# Reading a flavodoxin-like surface through minibinder substitutions

A proline sits in a loop of the target, its rigid, nonpolar ring set among polar neighbors. Around it lie glycine-rich loops and helices bearing aromatic, aliphatic and basic side chains. This site belongs to a flavodoxin-like domain-containing protein from Bacillota, and its partner here is a 69-residue, three-helix minibinder. All structures and binding effects below are inferred by computation, not observed.

Target sequence: MKNKKYSIVYSSLTGNTKVLADAIHEALPQDECEYFGVSDTVIPSSELLYIGFWTDKGNADTKTLQLLSQLKNKQIFLFGTAGFGGSDIYFRKILSQVKQFIDASNVIVGEYMCQGRMPQSVRERYLKMKEAPDHPANLDVLIQNFDCALSHPDADDLERLRQAVRNSSF

Starting binder: QLTPEQEKLFEEFFDFIDENQDLYDENPAGAEEAKRRLRELLEKIAPQANDPAGKSIYAIFLGFWVMFQ

Folding the sequences together gives this model.
């Protein structure tokens, strides 16, 4: 296994993405980590970057997109969270959107997304919308997704993340 | 595993969200039009929502509809 200097840079609204960042950091050689923390104005000098985002309206959060657009000649592992977790297809579409902000000089060496818990105010909004006279059918599916998301990221998510990190091509 | 119809509707959804995010933030009339278009996507996906993938797409569309109310 190659020892390569790396940095982990993440953006996290409610802590979900930080949980993933912590798991990556714990899985990698500590003495090879050059930066571990939230997005900043200074791009880490490391050639290998683990970049984490939360999902804002079908794309990565704005801080992450700004960071990614500035990167040149890096090896990038993308990781992120979203509130909907019923199918991997949503995660693949989000990753596709995010990759559009990454210059071709960079190499995507791996990626992973999982579901993450949402704030209680989201559940309250779903319940309020059930009172609207013209709401679409089957709003209970949103409440069910919210309740499932409460336990995520979970231990199985983190093991799949660690496998994706181990399997990354660099 | 998406059917071709589910895939088309999901791509239409991402195109729609990308095209309309600025309208929601700046223009109430544009936001109302965007809400109507999202309901149309819900109506198109509803007959396709009998398998796990279709149900997931329906939930995502519905979550966005709620978000913009």
């Amino acid at each position: 296994m190659k020892n390569k200097k790396y940095s982990i840079v993440y953006s996290s609204l409610t802590g979900n993405t930080k949980v993933l960042a912590d798991a990556i950091h714990e899985a990698l050689p500590q003495d090879e980590c050059e930066y571990f923390g939230v997005s900043d104005t200074v791009i880490p000098s490391s050639e290998l970057l683990y970049i984490g985002f939360w999902t804002d309206k079908g794309n990565a959060d704005t801080k992450t997109l700004q960071l990614l657009s500035q990167l040149k000649n890096k090896q990038i592992f993308l990781f992120g969270t979203a509130g909907f977790g019923g199918s991997d297809i949503y995660f693949r579409k989000i990753l596709s959107q995010v990759k559009q902000f990454i210059d071709a000089s960079n190499v995507i060496v791996g990626e992973y997304m999982c579901q993450g818990r949402m704030p209680q105010s989201v559940r309250e909004r779903y319940l309020k919308m059930k009172e609207a006279p013209d709401h679409p059918a089957n709003l209970d599916v949103l409440i069910q997704n919210f309740d499932c998301a409460l336990s995520h990221p979970d231990a199985d998510d983190l093991e799949r993340l660690r496998q994706a990190v181990r399997n990354s091509s660099f | 595993q998406l059917t071709p119809e589910q895939e088309k509707l999901f791509e239409e959804f991402f195109d729609f969200i990308d095209e309309n995010q600025d309208l929601y933030d700046e223009n109430p009339a544009g936001a109302e039009e965007a809400k109507r278009r999202l309901r149309e996507l819900l109506e198109k996906i509803a007959p396709q929502a009998n398998d796990p993938a279709g149900k997931s797409i329906y939930a995502i569309f519905l979550g966005f509809w709620v978000m913009f109310q």

Binder helix 1 lies against target I89, Y90 and K93, and helix 2 reaches that proline, target P136. Helix 3 spans the site from target F84 to M129. Every substitution is in the binder, and each mutant is made from and compared with the incumbent, the best design so far.

## R39D+F64I+F68H

Q: What does R39D+F64I+F68H do to the starting design?

A: Predicted binding is much weaker. In helix 2, R39 hydrogen-bonds to the backbone of target D134 and touches P136; a short, acidic aspartate does neither. In helix 3, I64 loses the phenylalanine's contact with target K57, while position 68 has no steady partner either way. The losses at 39 and 64 could both contribute.

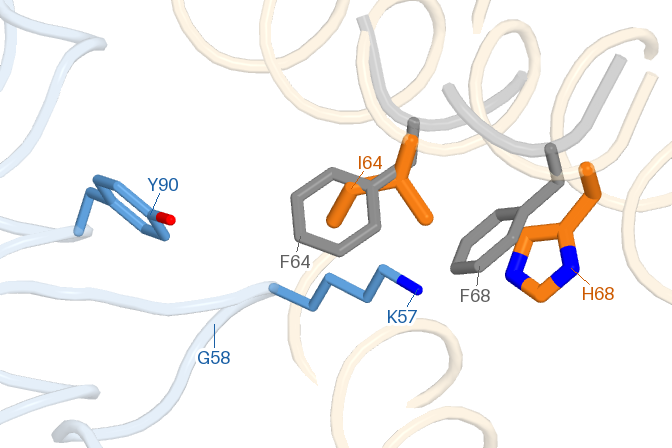
F64I+F68H near target K57, G58 and Y90, with old side chains in gray, new ones in orange and target residues in blue. Throughout, dashed lines are the polar contacts of just the one model drawn; the text follows the consensus of the predictions, so the two can differ.

## I17D+F64L+V66P

Q: How does I17D+F64L+V66P compare with the incumbent?

A: It is a poorer predicted binder. D17 in helix 1 and L64 both lose touch with target K57. P66 keeps target R125 and M129 but gives up Y126, and proline, lacking a backbone NH, may disturb helix 3. The binder's salt bridges to target K93 also vanish.

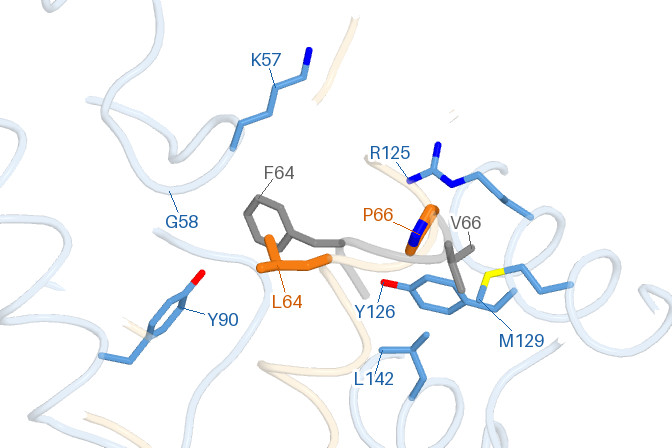
V66P+F64L with target K57, Y90, R125, Y126 and M129.

## E7D+L62I+F64T

Q: What follows from E7D+L62I+F64T?

A: The set is computed to be strongly unfavorable. D7 in helix 1 preserves the salt bridge to target K93. In helix 3, I62 keeps target L139 and L142 but loses P136, and T64 leaves K57. Both newcomers there branch at the beta carbon, which may suit the helix poorly.

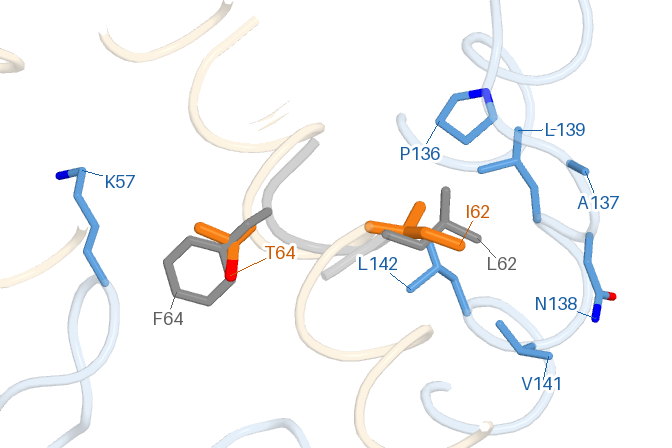
L62I+F64T with target K57, P136, L139 and L142.

## I17E+R39A+Q69E

Q: How does I17E+R39A+Q69E fare?

A: Predicted binding is far weaker. Position 17 still only grazes target K57, and the C-terminal residue still meets target M129. A39 cannot reach target D134 or P136, and binder L42 and W65 also lose contacts with that loop. The cause remains uncertain, since the added negative charges could matter too.

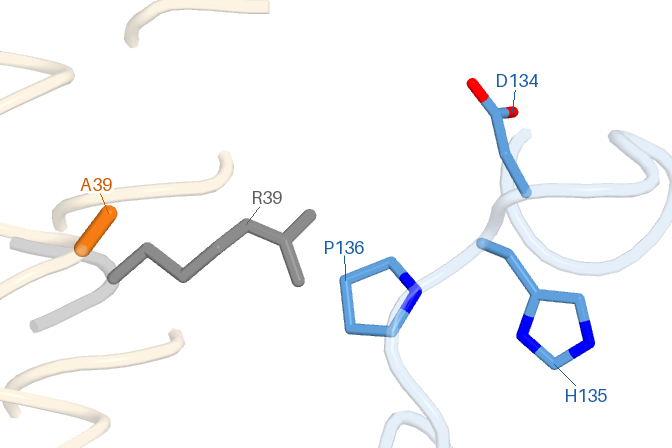
R39A beside target D134, H135 and P136.

## Y58Q+A59I+F64E

Q: What happens with Y58Q+A59I+F64E, all in helix 3?

A: This mutant is a much poorer predicted binder. Q58 loses the tyrosine's hydrogen bond to the backbone of target A137. I59 adds bulk but meets only target V141, as alanine does. E64 hardly reaches target K57, so opposite charges do not guarantee a salt bridge.

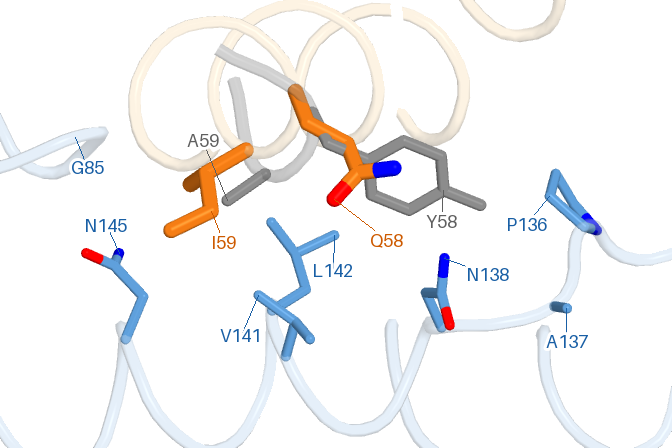
A59I+Y58Q with target A137, N138 and V141.

## R39F+M67E+Q69S

Q: What is the effect of R39F+M67E+Q69S?

A: Predicted binding is about unchanged, so the incumbent stays. F39 gives up the hydrogen bond to target D134 but rests against P136. E67 in helix 3 trades contact with target K57 for a salt bridge to R125, while S69 scarcely reaches M129. Gains and losses may cancel.

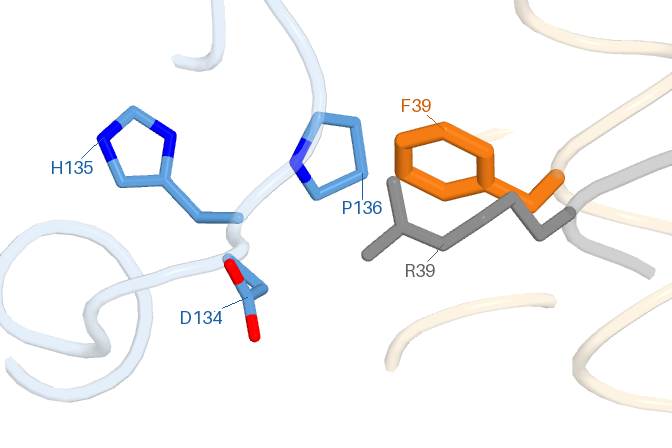
R39F beside target D134, H135 and P136.

## L42V+Y58F+V66Y

Q: Where does L42V+Y58F+V66Y stand?

A: It is computed to be unfavorable. V42 in helix 2 still touches target P136. F58 lies against target N138 and V141 but has no hydroxyl to bond to A137. The larger Y66 exchanges target R125 for L139 and L142. The new nonpolar contacts apparently fail to repay what is lost.

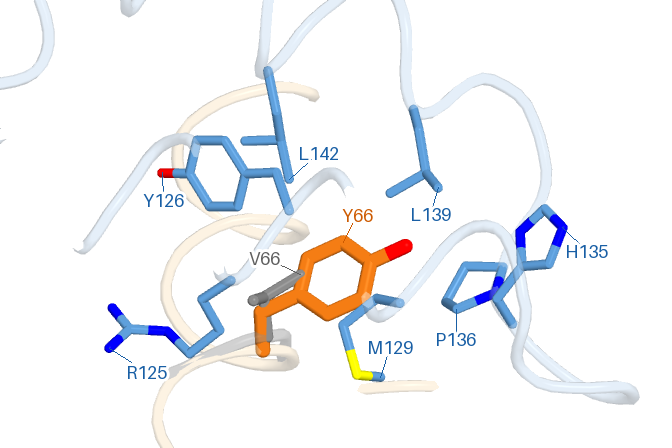
V66Y among target R125, Y126, M129, L139 and L142.

## E11D+D18Q+A53E

Q: What comes of E11D+D18Q+A53E?

A: Predicted binding is stronger, and this mutant becomes the incumbent. D11 in helix 1 keeps the salt bridge to target K93, although binder E7 loses its own.

Positions 18 and 53, previously without steady partners, join the interface. In helix 1, Q18 hydrogen-bonds to the backbone of target G58 and lies against Q97; its amide can donate a hydrogen bond, which a charged aspartate cannot. In helix 3, E53 bonds to target S87. These additions plausibly help, though neither is tested alone.

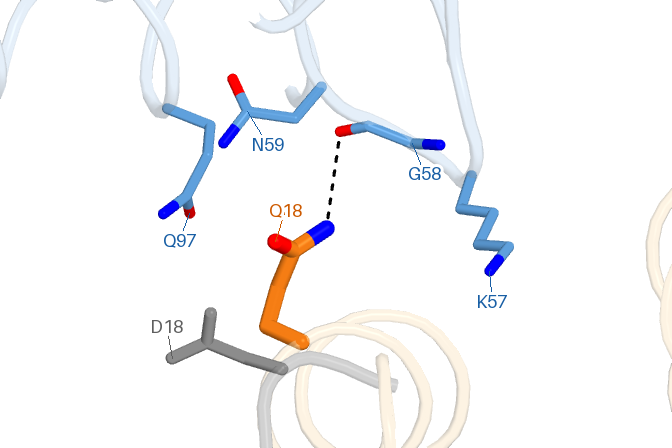
D18Q with target K57, G58, N59 and Q97.

## I57L+L62E+F64H

Q: How does I57L+L62E+F64H compare with the new incumbent?

A: It is a far poorer predicted binder. L57 in helix 3 loses a marginal contact with target S87 and I89, and position 64 shifts from target K57 to F84. E62 abandons target P136, L139 and L142 for N138. A carboxylate facing that nonpolar patch is a likely cost.

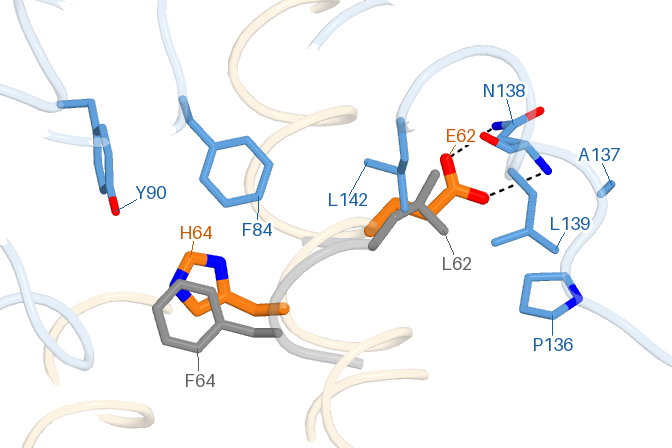
L62E+F64H with target F84, P136, N138, L139 and L142.

## A59T+L62E+F64H

Q: And if the combination is A59T+L62E+F64H?

A: Again, predicted binding is much weaker. T59 meets target F84 as well as V141, and H64 also turns to F84. E62 now keeps target P136 and L142 and bonds to the N138 backbone, but binder Q18 and Y58 lose their hydrogen bonds. Suspicion falls on the shared L62E+F64H, without separating the pair.

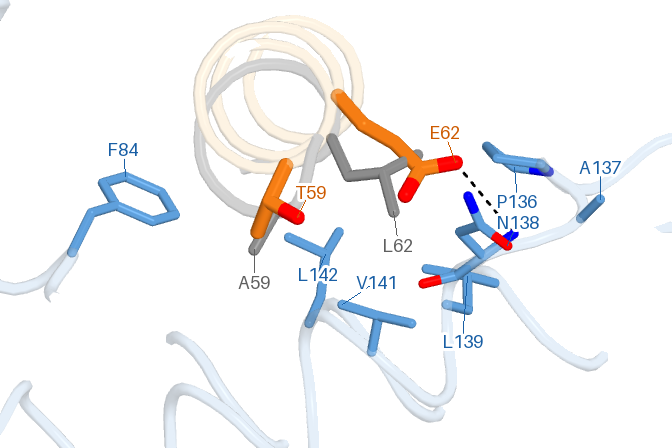
L62E+A59T with target F84, P136, N138, V141 and L142.

## D11E+Q21R+E53D

Q: What does D11E+Q21R+E53D change?

A: The set is computed to be roughly neutral and is not kept. E11 pairs with target K93, as aspartate does. R21, in the loop after helix 1, bonds to the backbone of target D56 as well as K57. The shorter D53 loses the bond to target S87, perhaps offsetting that gain.

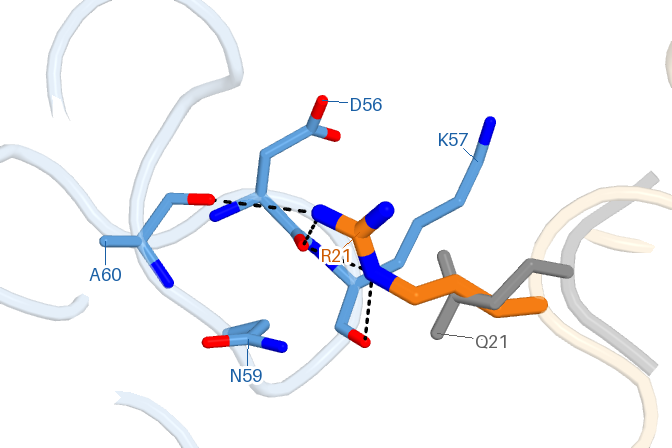
Q21R beside target D56 and K57.

## E53R+I57V+W65N

Q: How does E53R+I57V+W65N perform?

A: Predicted binding is weaker. All three helix 3 positions end up without steady partners. R53 loses the bond to target S87, and V57 had little to lose. The broad ring of W65 covers target M129, H135 and P136, a surface that a small, polar asparagine probably cannot span.

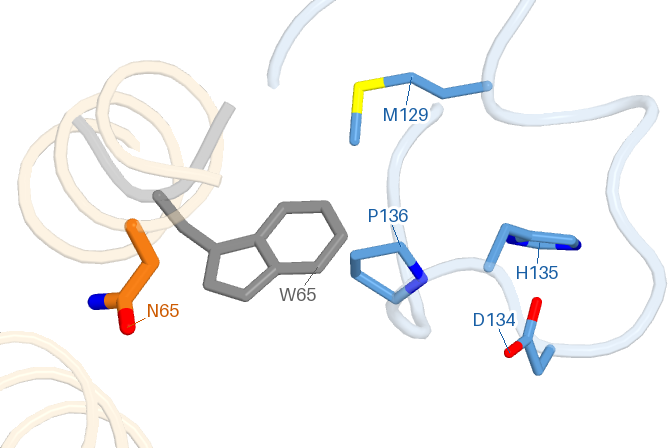
W65N with target M129, H135 and P136.

## Q18M+E53M+V66R

Q: What results from Q18M+E53M+V66R?

A: The combination is computed to be highly unfavorable. The methionines fail to replace the hydrogen bonds to target G58 and S87. R66 loses target M129 and the backbone bond that V66 makes to R125, and brings its positive charge close to that arginine. Repulsion may compound the missing bonds.

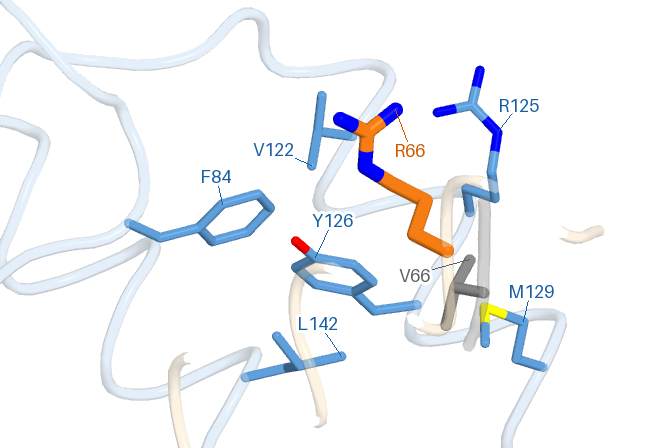
V66R with target R125, Y126 and M129.

## F10D+Q18G+R39Y

Q: How does F10D+Q18G+R39Y measure up?

A: It is a poorer predicted binder. F10 in helix 1 nestles against target I89, Y90 and K93, whereas D10 offers only a salt bridge to K93. G18 loses the bond to target G58 and may loosen the helix. Y39 gives up the arginine's hydrogen bond and salt bridge with target D134.

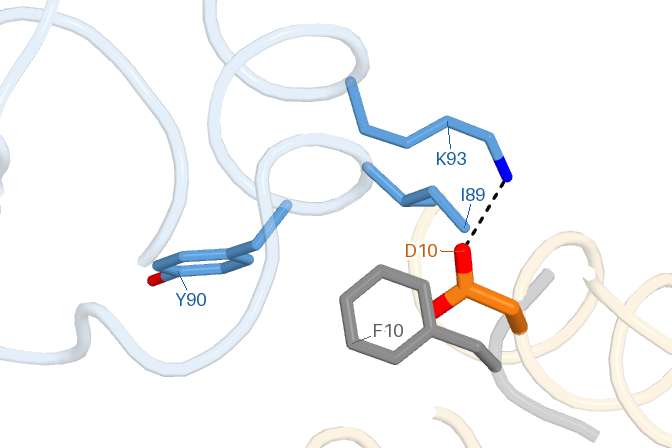
F10D with target I89, Y90 and K93.

## E53H+A59L+V66W

Q: What is the outcome for E53H+A59L+V66W?

A: Predicted binding is far weaker. H53 keeps the bond to target S87. L59 spreads from target V141 to F84, L142 and N145, and W66 trades target Y126 for H135, P136, L139 and L142. Yet binder Q18, L42 and S56 lose contacts, suggesting that the extra bulk shifts the binder.

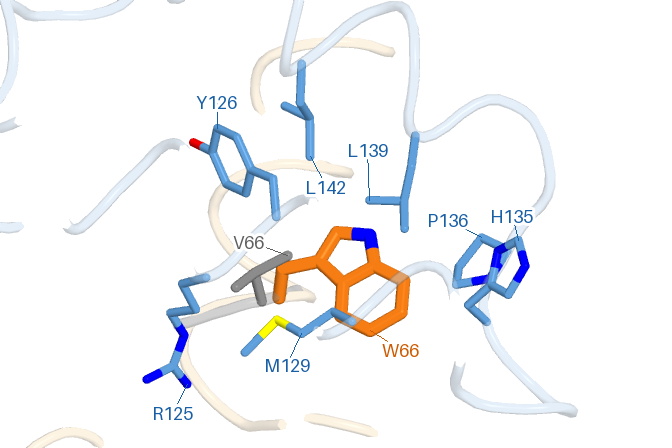
V66W among target R125, Y126, M129, P136 and L142.

## R39A+L62A+M67L

Q: What does R39A+L62A+M67L do?

A: It is an about equally good predicted binder, and the incumbent stays. A39 leaves target D134, and A62 retains only L142. L67 keeps target K57 and adds a backbone bond to R125, while binder Y58 gains N138 and V141, perhaps compensating. Neither R39 nor L62 appears indispensable, so R39A may not explain the earlier I17E+R39A+Q69E result.

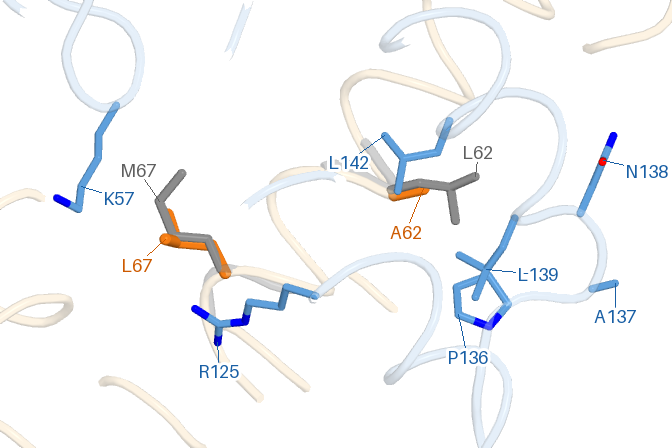
L62A+M67L with target K57, R125, P136, L139 and L142.

## Q21L+L42A+M67I

Q: How does Q21L+L42A+M67I affect the design?

A: Predicted binding stays much the same, and the mutant is set aside. L21 touches target K57 without bonding to its backbone, A42 only brushes P136, and I67 stays against K57. Binder Q18 loses its bond to target G58, but S56 gains one to G85, which may help balance the losses.

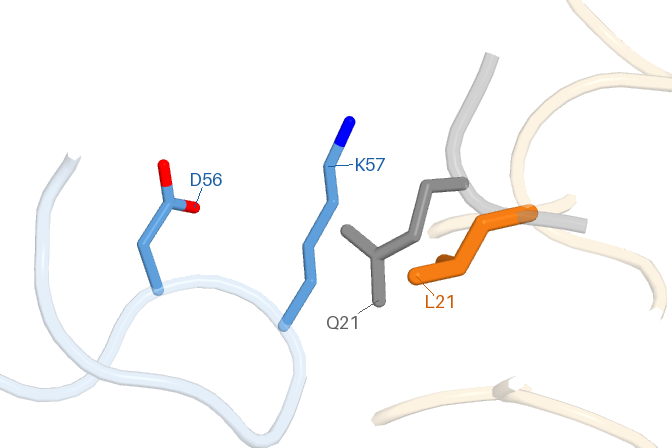
Q21L beside target D56 and K57.

## L2F+S56F+Y58G

Q: What follows from L2F+S56F+Y58G?

A: This is a much poorer predicted binder. Near the N-terminus, F2 touches target I89 as leucine does. In helix 3, F56 spreads across target F84 through S87 and Y90, possibly crowding a loop where serine meets only G86. G58 in the binder loses target A137, and binder Q18 and Q21 lose their bonds to the target backbone.

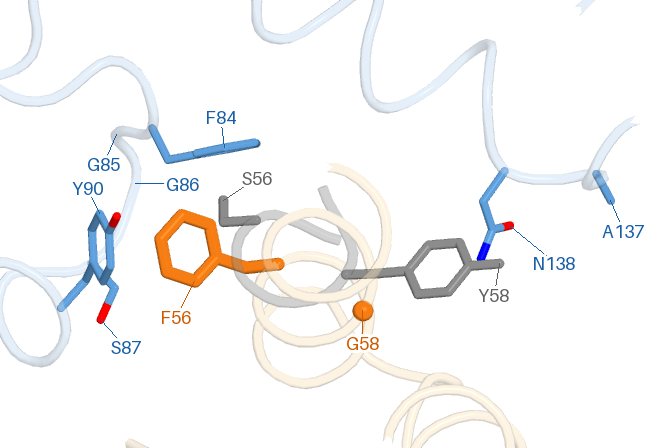
S56F+Y58G with target F84, G86, S87, Y90 and A137.

## Q1M+F64H+M67R

Q: How does Q1M+F64H+M67R fare?

A: It is computed to be favorable and becomes the incumbent. The N-terminal residue has no steady partner before or after. H64 keeps the ring contact with target K57 and adds a hydrogen bond to Y90, which phenylalanine cannot make. R67 exchanges contact with target K57 for a salt bridge to D56.

Either new interaction could explain the gain. That histidine is tolerated here points toward L62E as the problem in the earlier mutants containing both.

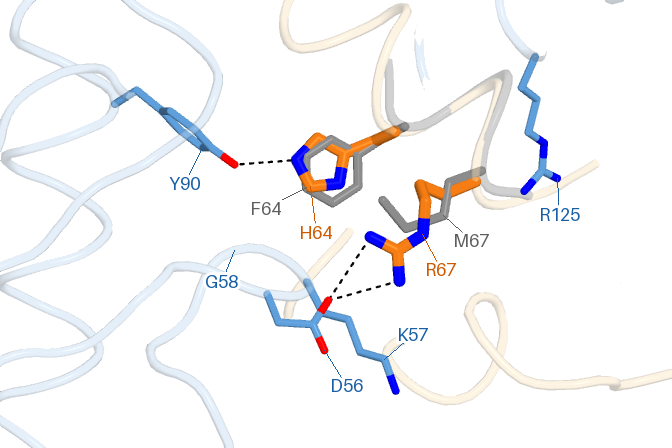
F64H+M67R with target D56, K57 and Y90.

## The resulting design

The best design carries Q1M+E11D+D18Q+A53E+F64H+M67R. Its predicted binding is far stronger than the starting design's, and its interface is modelled with confidence.

Final binder: MLTPEQEKLFDEFFDFIQENQDLYDENPAGAEEAKRRLRELLEKIAPQANDPEGKSIYAIFLGHWVRFQ

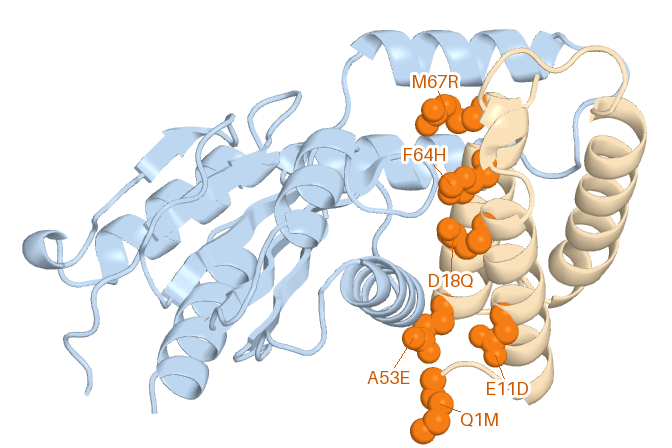
The final complex, with the target in pale blue, the binder in pale orange and side chains that differ from the start as orange spheres.

## What this target wants

The predictions favor a nonpolar core: binder F10, F14 and I60 around target Y90, and W65 over target M129, H135 and P136. They favor small side chains at binder 56 and 59, a compact valine at 66, and an uncharged one, leucine or alanine, at 62.

Around that core, they favor polar groups with specific partners. An acid at binder 11 meets target K93, Q18 bonds to target G58, E53 to target S87, and Y58 to target A137. Binder H64 bonds to target Y90, and R67 pairs with target D56. Binder positions 21, 39, 42 and 67 tolerate some variety.

The predictions discourage glutamate at binder 62, proline or arginine at 66, extra bulk at 56, 59 or 66, and loss of the rings at 10, 58, 64 or 65. Because substitutions come in groups, these preferences remain inferences about individual positions.